Side-chain replacements in a nanobody against a Marinospirillum DUF4351 protein

A helical surface that mixes glutamates with leucines and methionines makes two demands on a binder: it must cover nonpolar side chains without stranding the neighbouring charges away from water. Here that surface belongs to a DUF4351 domain-containing protein from Marinospirillum sp., and the binder is a nanobody. Every structure and every effect on binding is a computational judgement of a predicted interface, not a measurement.

Target sequence: MAAVTHESVKKVRGYIRELSADEEARRLAFVRERALRDEASQLRYAREQGLKQGEVKGEAKLLSMQIKMKFGEVSQDVVERLNQASAEQLEDWGMKILTAGTLEDLLA

Starting nanobody: DVQLVESGGGLVQPGGSLRLSCAASESIAGFGLMAWYRQGPGEQRELVAVINVGGRTSYADSVKGRFTISRDNAKNMVYLLMSNLRPEDTAVYYCNRYGRGPWGQGTQVTVSS

Predicted complex (target, then binder):
Amino acid sequence: MAAVTHESVKKVRGYIRELSADEEARRLAFVRERALRDEASQLRYAREQGLKQGEVKGEAKLLSMQIKMKFGEVSQDVVERLNQASAEQLEDWGMKILTAGTLEDLLA
Amino acid sequence: DVQLVESGGGLVQPGGSLRLSCAASESIAGFGLMAWYRQGPGEQRELVAVINVGGRTSYADSVKGRFTISRDNAKNMVYLLMSNLRPEDTAVYYCNRYGRGPWGQGTQVTVSS
């Protein structure tokens, strides 16, 4: 077994410590970058959800106005139903409003 | 934000034709209904035509047989071909995601002798 000098041991320990610090720094940087990316994703999702909710409310309001123009007064029941409808339901009614003969036929 | 820019309006005589264009800033392939609306002087904005993602269309009775809505997903365009125009078709025309998102500035169509 080759003899290991005090200088040799010190140098190897310093090198191993530097490698471990570099690995830890890379791990911390990776964790930090992923956390920042996740936060940005969460912020985009929250903004997207708020914009989506505003768009659905706008769609329901426009459809309510179109119903009033075509069929006359809109009951509170119908207003509430429009405000609680899903985006898919509002789009289905949007395709039908121009051809529906009665409000009952539209909302059926 | 998706921006929609309307164009193709102008002054035309009764019986004439115009093709309106709506350019989207993003792909429209994933959009649901696309629609054309119009607003005449002192009037409320009214729905004129709708087209779904599959290409099915619906029209207001006042324009049926004279107007054709179409979409070109590859070009991110929606069109309104207007023919046999009448003075009552005079309005600002708007393209929209059926009330979703912001309204554009519109394009003025004026039908006058």

Residues are numbered sequentially along each chain, without an antibody numbering scheme. Replacements are always in the binder, and each candidate is built from and compared with the reference, the best design so far. The first reference is the starting nanobody, which has no reliable modelled placement on the target.

The G32→T + Y98→F form is predicted to perform better than the reference and takes its place. A defined complex emerges: T32 in CDR1 hydrogen-bonds to target E59 and rests against E91, while F98 in CDR3 lies on target L63, Q66 and G94. Removing the tyrosine hydroxyl may suit this largely nonpolar patch, although the two contributions cannot be separated.

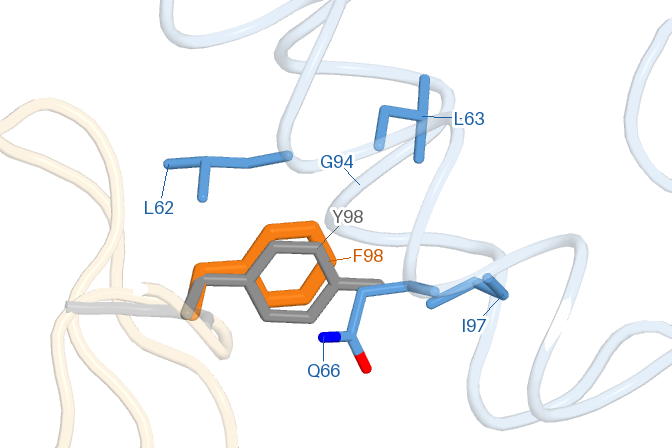
Y98→F near target L63, Q66 and G94, with the earlier binder overlaid on the new pose; old side chains are gray, new ones orange and target residues blue. Throughout, dashed lines are the polar contacts of just the one model drawn; a bond that most other predictions lack is treated as absent in the text.

Predicted binding deteriorates after F31→Y + S58→G + F98→W, and the binder's position becomes uncertain. F31 only grazes target E55 in the reference, but S58 in CDR2 touches target M95 and hydrogen-bonds to its backbone. Glycine offers no side chain for that bond, and tryptophan may be too large for the site of F98.

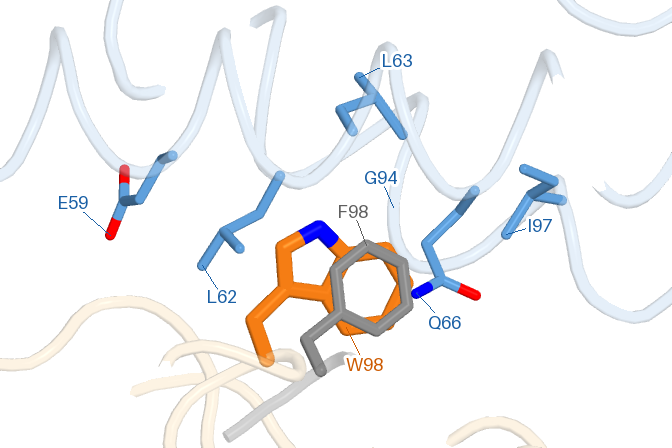
F98→W among target L62, L63, Q66 and G94.

G30→V + S58→W + R100→L brings a large loss of predicted affinity, with no dependable pose. In the reference, G30 is at the fringe near target E55 and R100 rests on target L62. Exchanging the small hydroxyl-bearing S58 for an indole beside target M95 is a plausible cause, though not an isolated one.

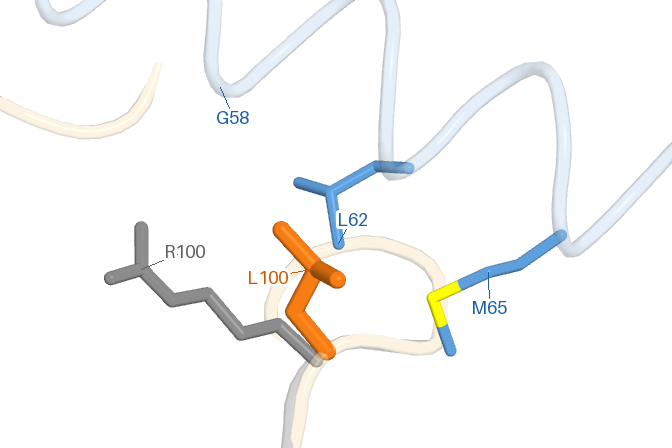
R100→L near target G58, L62 and M65, overlaid on the reference pose.

With F98→E + G99→L, the complex is expected to form far less readily, and no settled arrangement is found. G99 makes only glancing contact with target L62 and Q66. The likelier problem is the carboxylate at position 98, which would be costly to bury where the phenyl ring covers target L63 and G94.

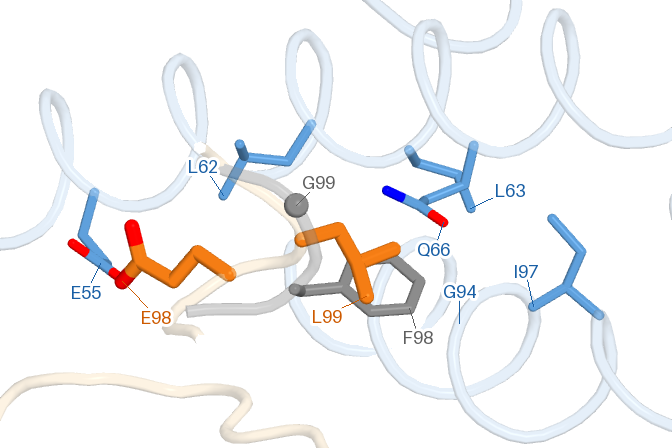
F98→E + G99→L near target L62, L63, Q66 and G94, overlaid on the reference pose.

The G30→F + V50→G candidate is predicted to perform worse than the reference and cannot be placed reliably. Glycine removes the packing of V50, in CDR2, against target L98, while a bulky ring at position 30 may restrict CDR1 where glycine scarcely reaches target E55.

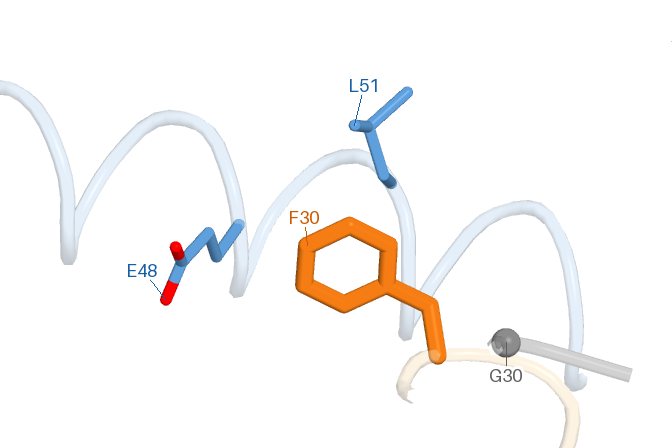
G30→F with target E48 and L51.

Modelled binding weakens after T57→I + S58→A + R100→L, again without a clear pose. T57 has little contact with target M95 to lose. Alanine, however, lacks the hydroxyl with which S58 can engage the M95 backbone, and leucine is not guaranteed to reproduce the contact of R100 with target L62.

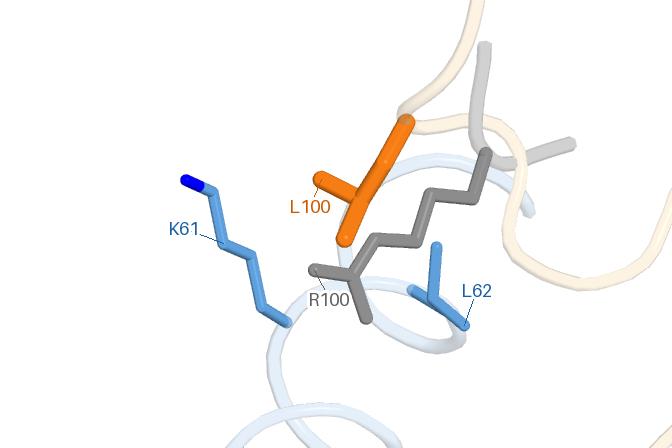
R100→L beside target K61 and L62, overlaid on the reference pose.

S58→K alone gives a predicted loss of affinity and leaves the pose unresolved. Lysine can donate hydrogen bonds, but its long, charged side chain is probably a poor substitute for a hydroxyl held close to the backbone of target M95.

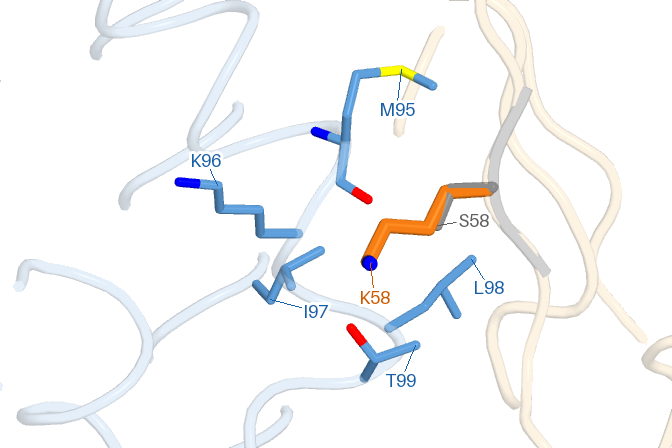
S58→K near target M95, K96, L98 and T99, overlaid on the reference pose.

After T32→P, the complex is expected to form about as readily as before, and the reference is retained. Proline gives up the hydrogen bond to target E59 and only brushes E91. That bond therefore seems to contribute little in this setting.

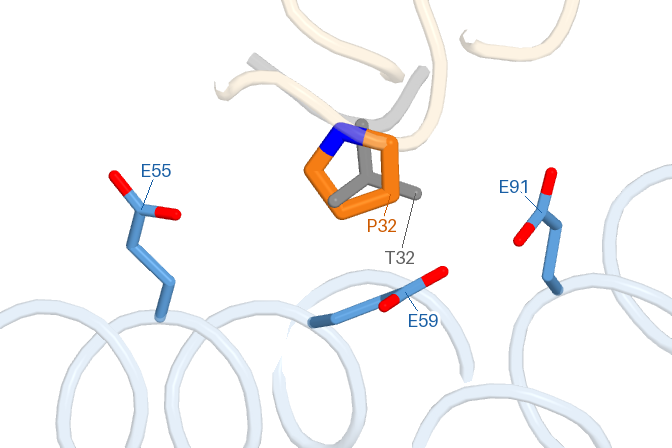
T32→P with target E55, E59 and E91.

The S58→T + R97→T + G99→I form outperforms the reference in the prediction, and all three replacements are carried forward. T58 keeps both the packing and the backbone hydrogen bond at target M95. In CDR3, I99 lies against target E59, where glycine only skimmed L62 and Q66, while T97 forfeits the salt bridge to target E55 and finds no steady partner. Added packing may outweigh that loss, but the pose also shifts, which obscures the individual effects.

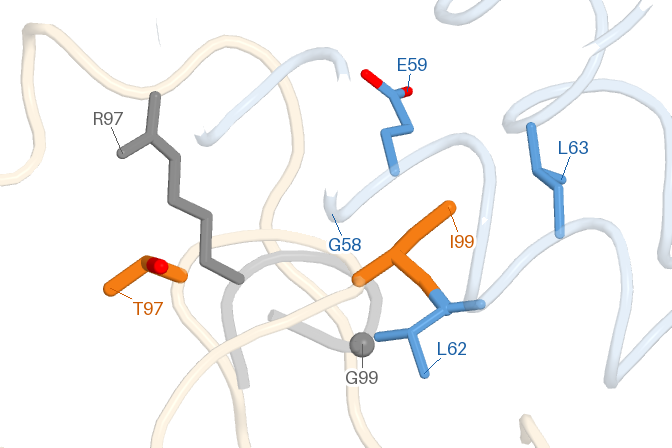
G99→I + R97→T near target G58, E59 and L62, with the earlier binder overlaid on the new pose.

Predicted binding improves after T97→R + R100→Y, making this candidate the reference. R97 restores the salt bridge to target E55. Position 100 previously touched target G58 and held a positive charge near target K61; tyrosine removes that likely repulsion, spreads over K61, L62 and M65, and forms a backbone-to-backbone hydrogen bond with G58. Elsewhere, V50 gains contact with target M95 and F98 with target L62, while N52 loses a hydrogen bond to target E91. Both replacements make chemical sense, and neither can claim the gain alone.

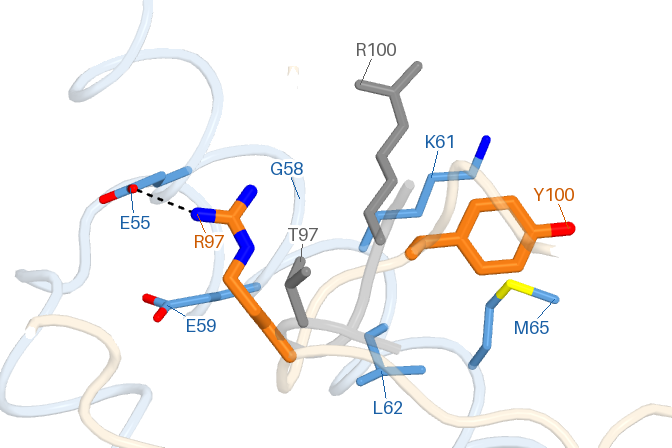
R100→Y + T97→R with target E55, G58, K61, L62 and M65.

T32→D + R97→H produces a steep fall in predicted affinity and no trustworthy pose. Aspartate brings a negative charge to where T32 rests on target E91, and histidine, shorter than arginine and mostly neutral, is unlikely to sustain the salt bridge with target E55. Both probably suit the acidic part of the site poorly.

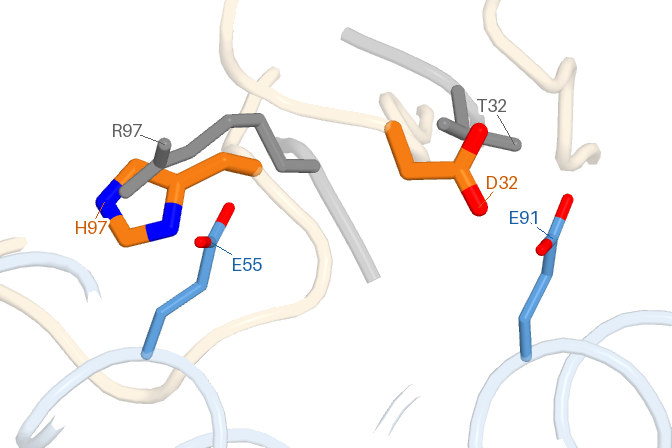
T32→D + R97→H with target E55 and E91.

With T58→S, the complex is expected to form much less readily. Serine still touches target M95 and even makes a backbone hydrogen bond that T58 lacks in the current reference, but N52 loses its packing on M95. The threonine methyl group may help organise CDR2 around this methionine, although the contacts hardly explain so large an effect.

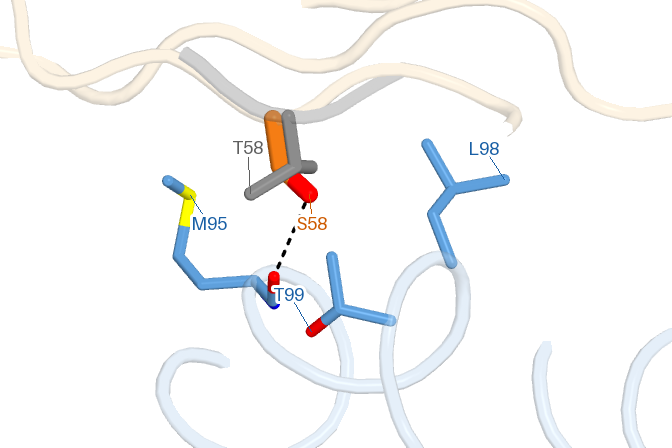
T58→S beside target M95, L98 and T99.

The L33→Q + T57→V candidate is predicted to fare far worse than the reference, and its placement is uncertain. L33 in CDR1 covers target E91, G94 and M95, whereas T57 is marginal to M95. A polar amide in place of the well-packed leucine is thus the more probable cause.

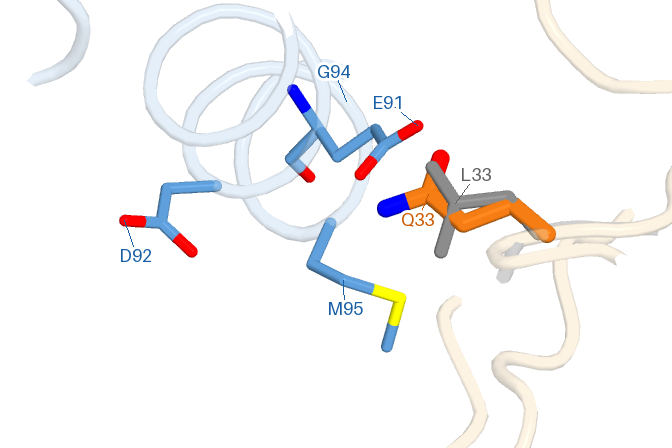
L33→Q near target E91, G94 and M95, overlaid on the reference pose.

Computed binding deteriorates sharply after L33→Y + F98→L + I99→P, with no stable placement. Three packing residues change together: L33 on target E91, G94 and M95, F98 on target L62, L63 and G94, and I99 on target G58. Tyrosine may crowd its site, leucine may underfill that of the phenyl ring, and proline may distort CDR3.

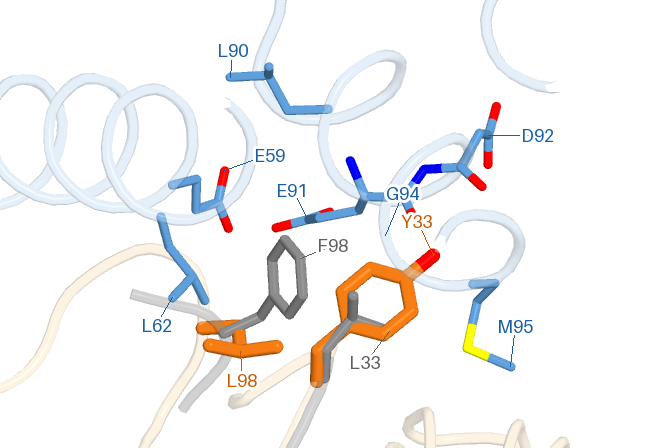
L33→Y + F98→L near target L62, E91, G94 and M95, overlaid on the reference pose.

T32→N yields a gain in predicted affinity and is carried forward. Where threonine merely rests against target E91, asparagine hydrogen-bonds to it, and framework R45 gains a backbone hydrogen bond to target Q66. A neutral amide donor appears to match the glutamate well, though some benefit may come through the distant contact.

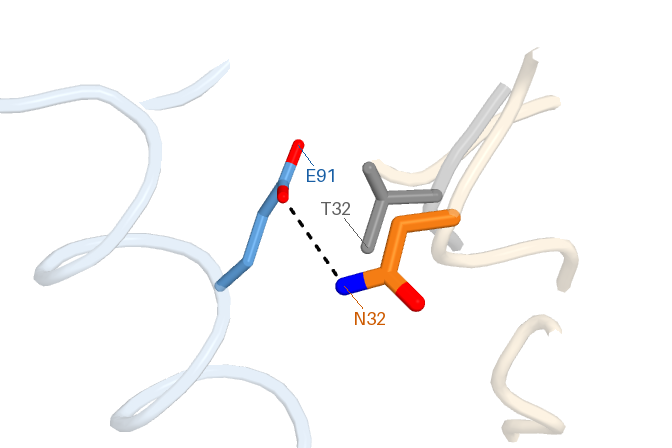
T32→N beside target E91.

After N32→G + F98→N + I99→W, the complex is expected to form far less readily, and the pose is no longer defined. Glycine removes the hydrogen bond to target E91, asparagine takes the ring away from target L62, L63 and G94, and tryptophan adds bulk where I99 fits against target E55 and G58. Any of these could contribute.

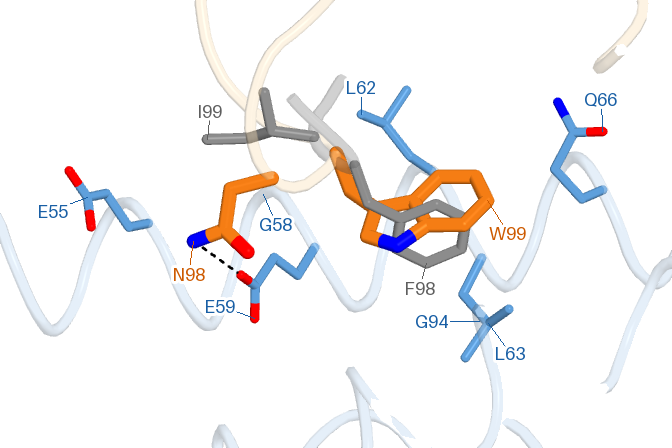
I99→W + F98→N near target E55, G58, L62, L63 and G94.

The T57→R + Y59→R + R97→Y form is predicted to perform much worse than the reference and lacks a reliable pose. Tyrosine cannot replace the salt bridge to target E55. Since an earlier candidate improved without that bridge, the new arginines may also matter: they bring charge to positions that lightly touch the uncharged target residues M95, L98 and T99.

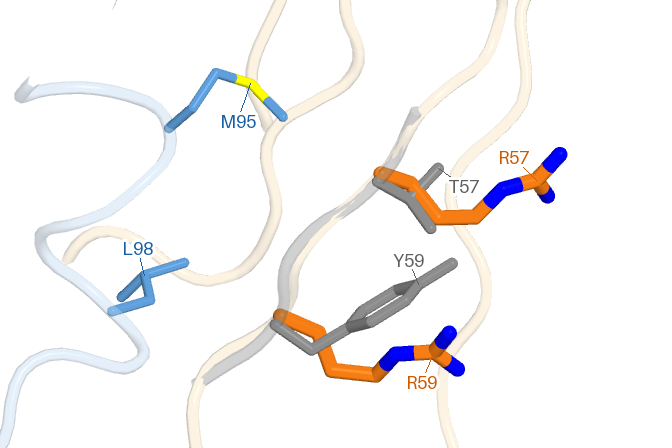
Y59→R + T57→R near target M95 and L98, overlaid on the reference pose.

The best design overall is the candidate obtained with T32→N. It differs from the start by G32→N + S58→T + Y98→F + G99→I + R100→Y, has a confidently modelled interface, and is predicted to bind far better.

Final nanobody: DVQLVESGGGLVQPGGSLRLSCAASESIAGFNLMAWYRQGPGEQRELVAVINVGGRTTYADSVKGRFTISRDNAKNMVYLLMSNLRPEDTAVYYCNRFIYGPWGQGTQVTVSS

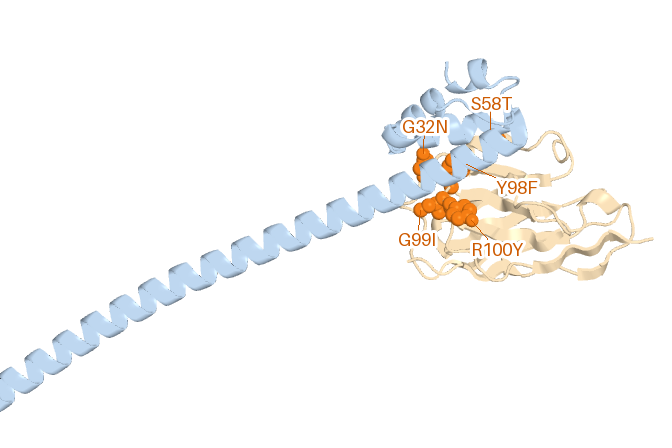
The whole final complex, with the target pale blue, the binder pale orange and the side chains that differ from the start as orange spheres.

For this target, the predictions favor nonpolar packing flanked by well-placed polar partners. On the binder, phenylalanine at 98 covers target L62, L63 and G94, leucine at 33 covers E91, G94 and M95, isoleucine at 99 meets E55 and G58, and tyrosine at 100 spans K61, L62 and M65. Target M95 is further enclosed by binder V50, N52, R56 and T58, with threonine clearly preferred to serine. The target's glutamates are best met by a neutral donor at 32 for E91 and an arginine at 97 for E55. The unchanged framework completes the interface, with Y37 on target L62, Q44 on M69, R45 at Q66, and L47 on Q66 and L98.

The predictions argue most directly against lysine at 58 and against trimming its threonine. More tentatively, because these changes occur only in combination, they discourage polar or differently sized side chains at 33 and 98, proline or tryptophan at 99, a negative charge near target E91 and a positive charge near target K61.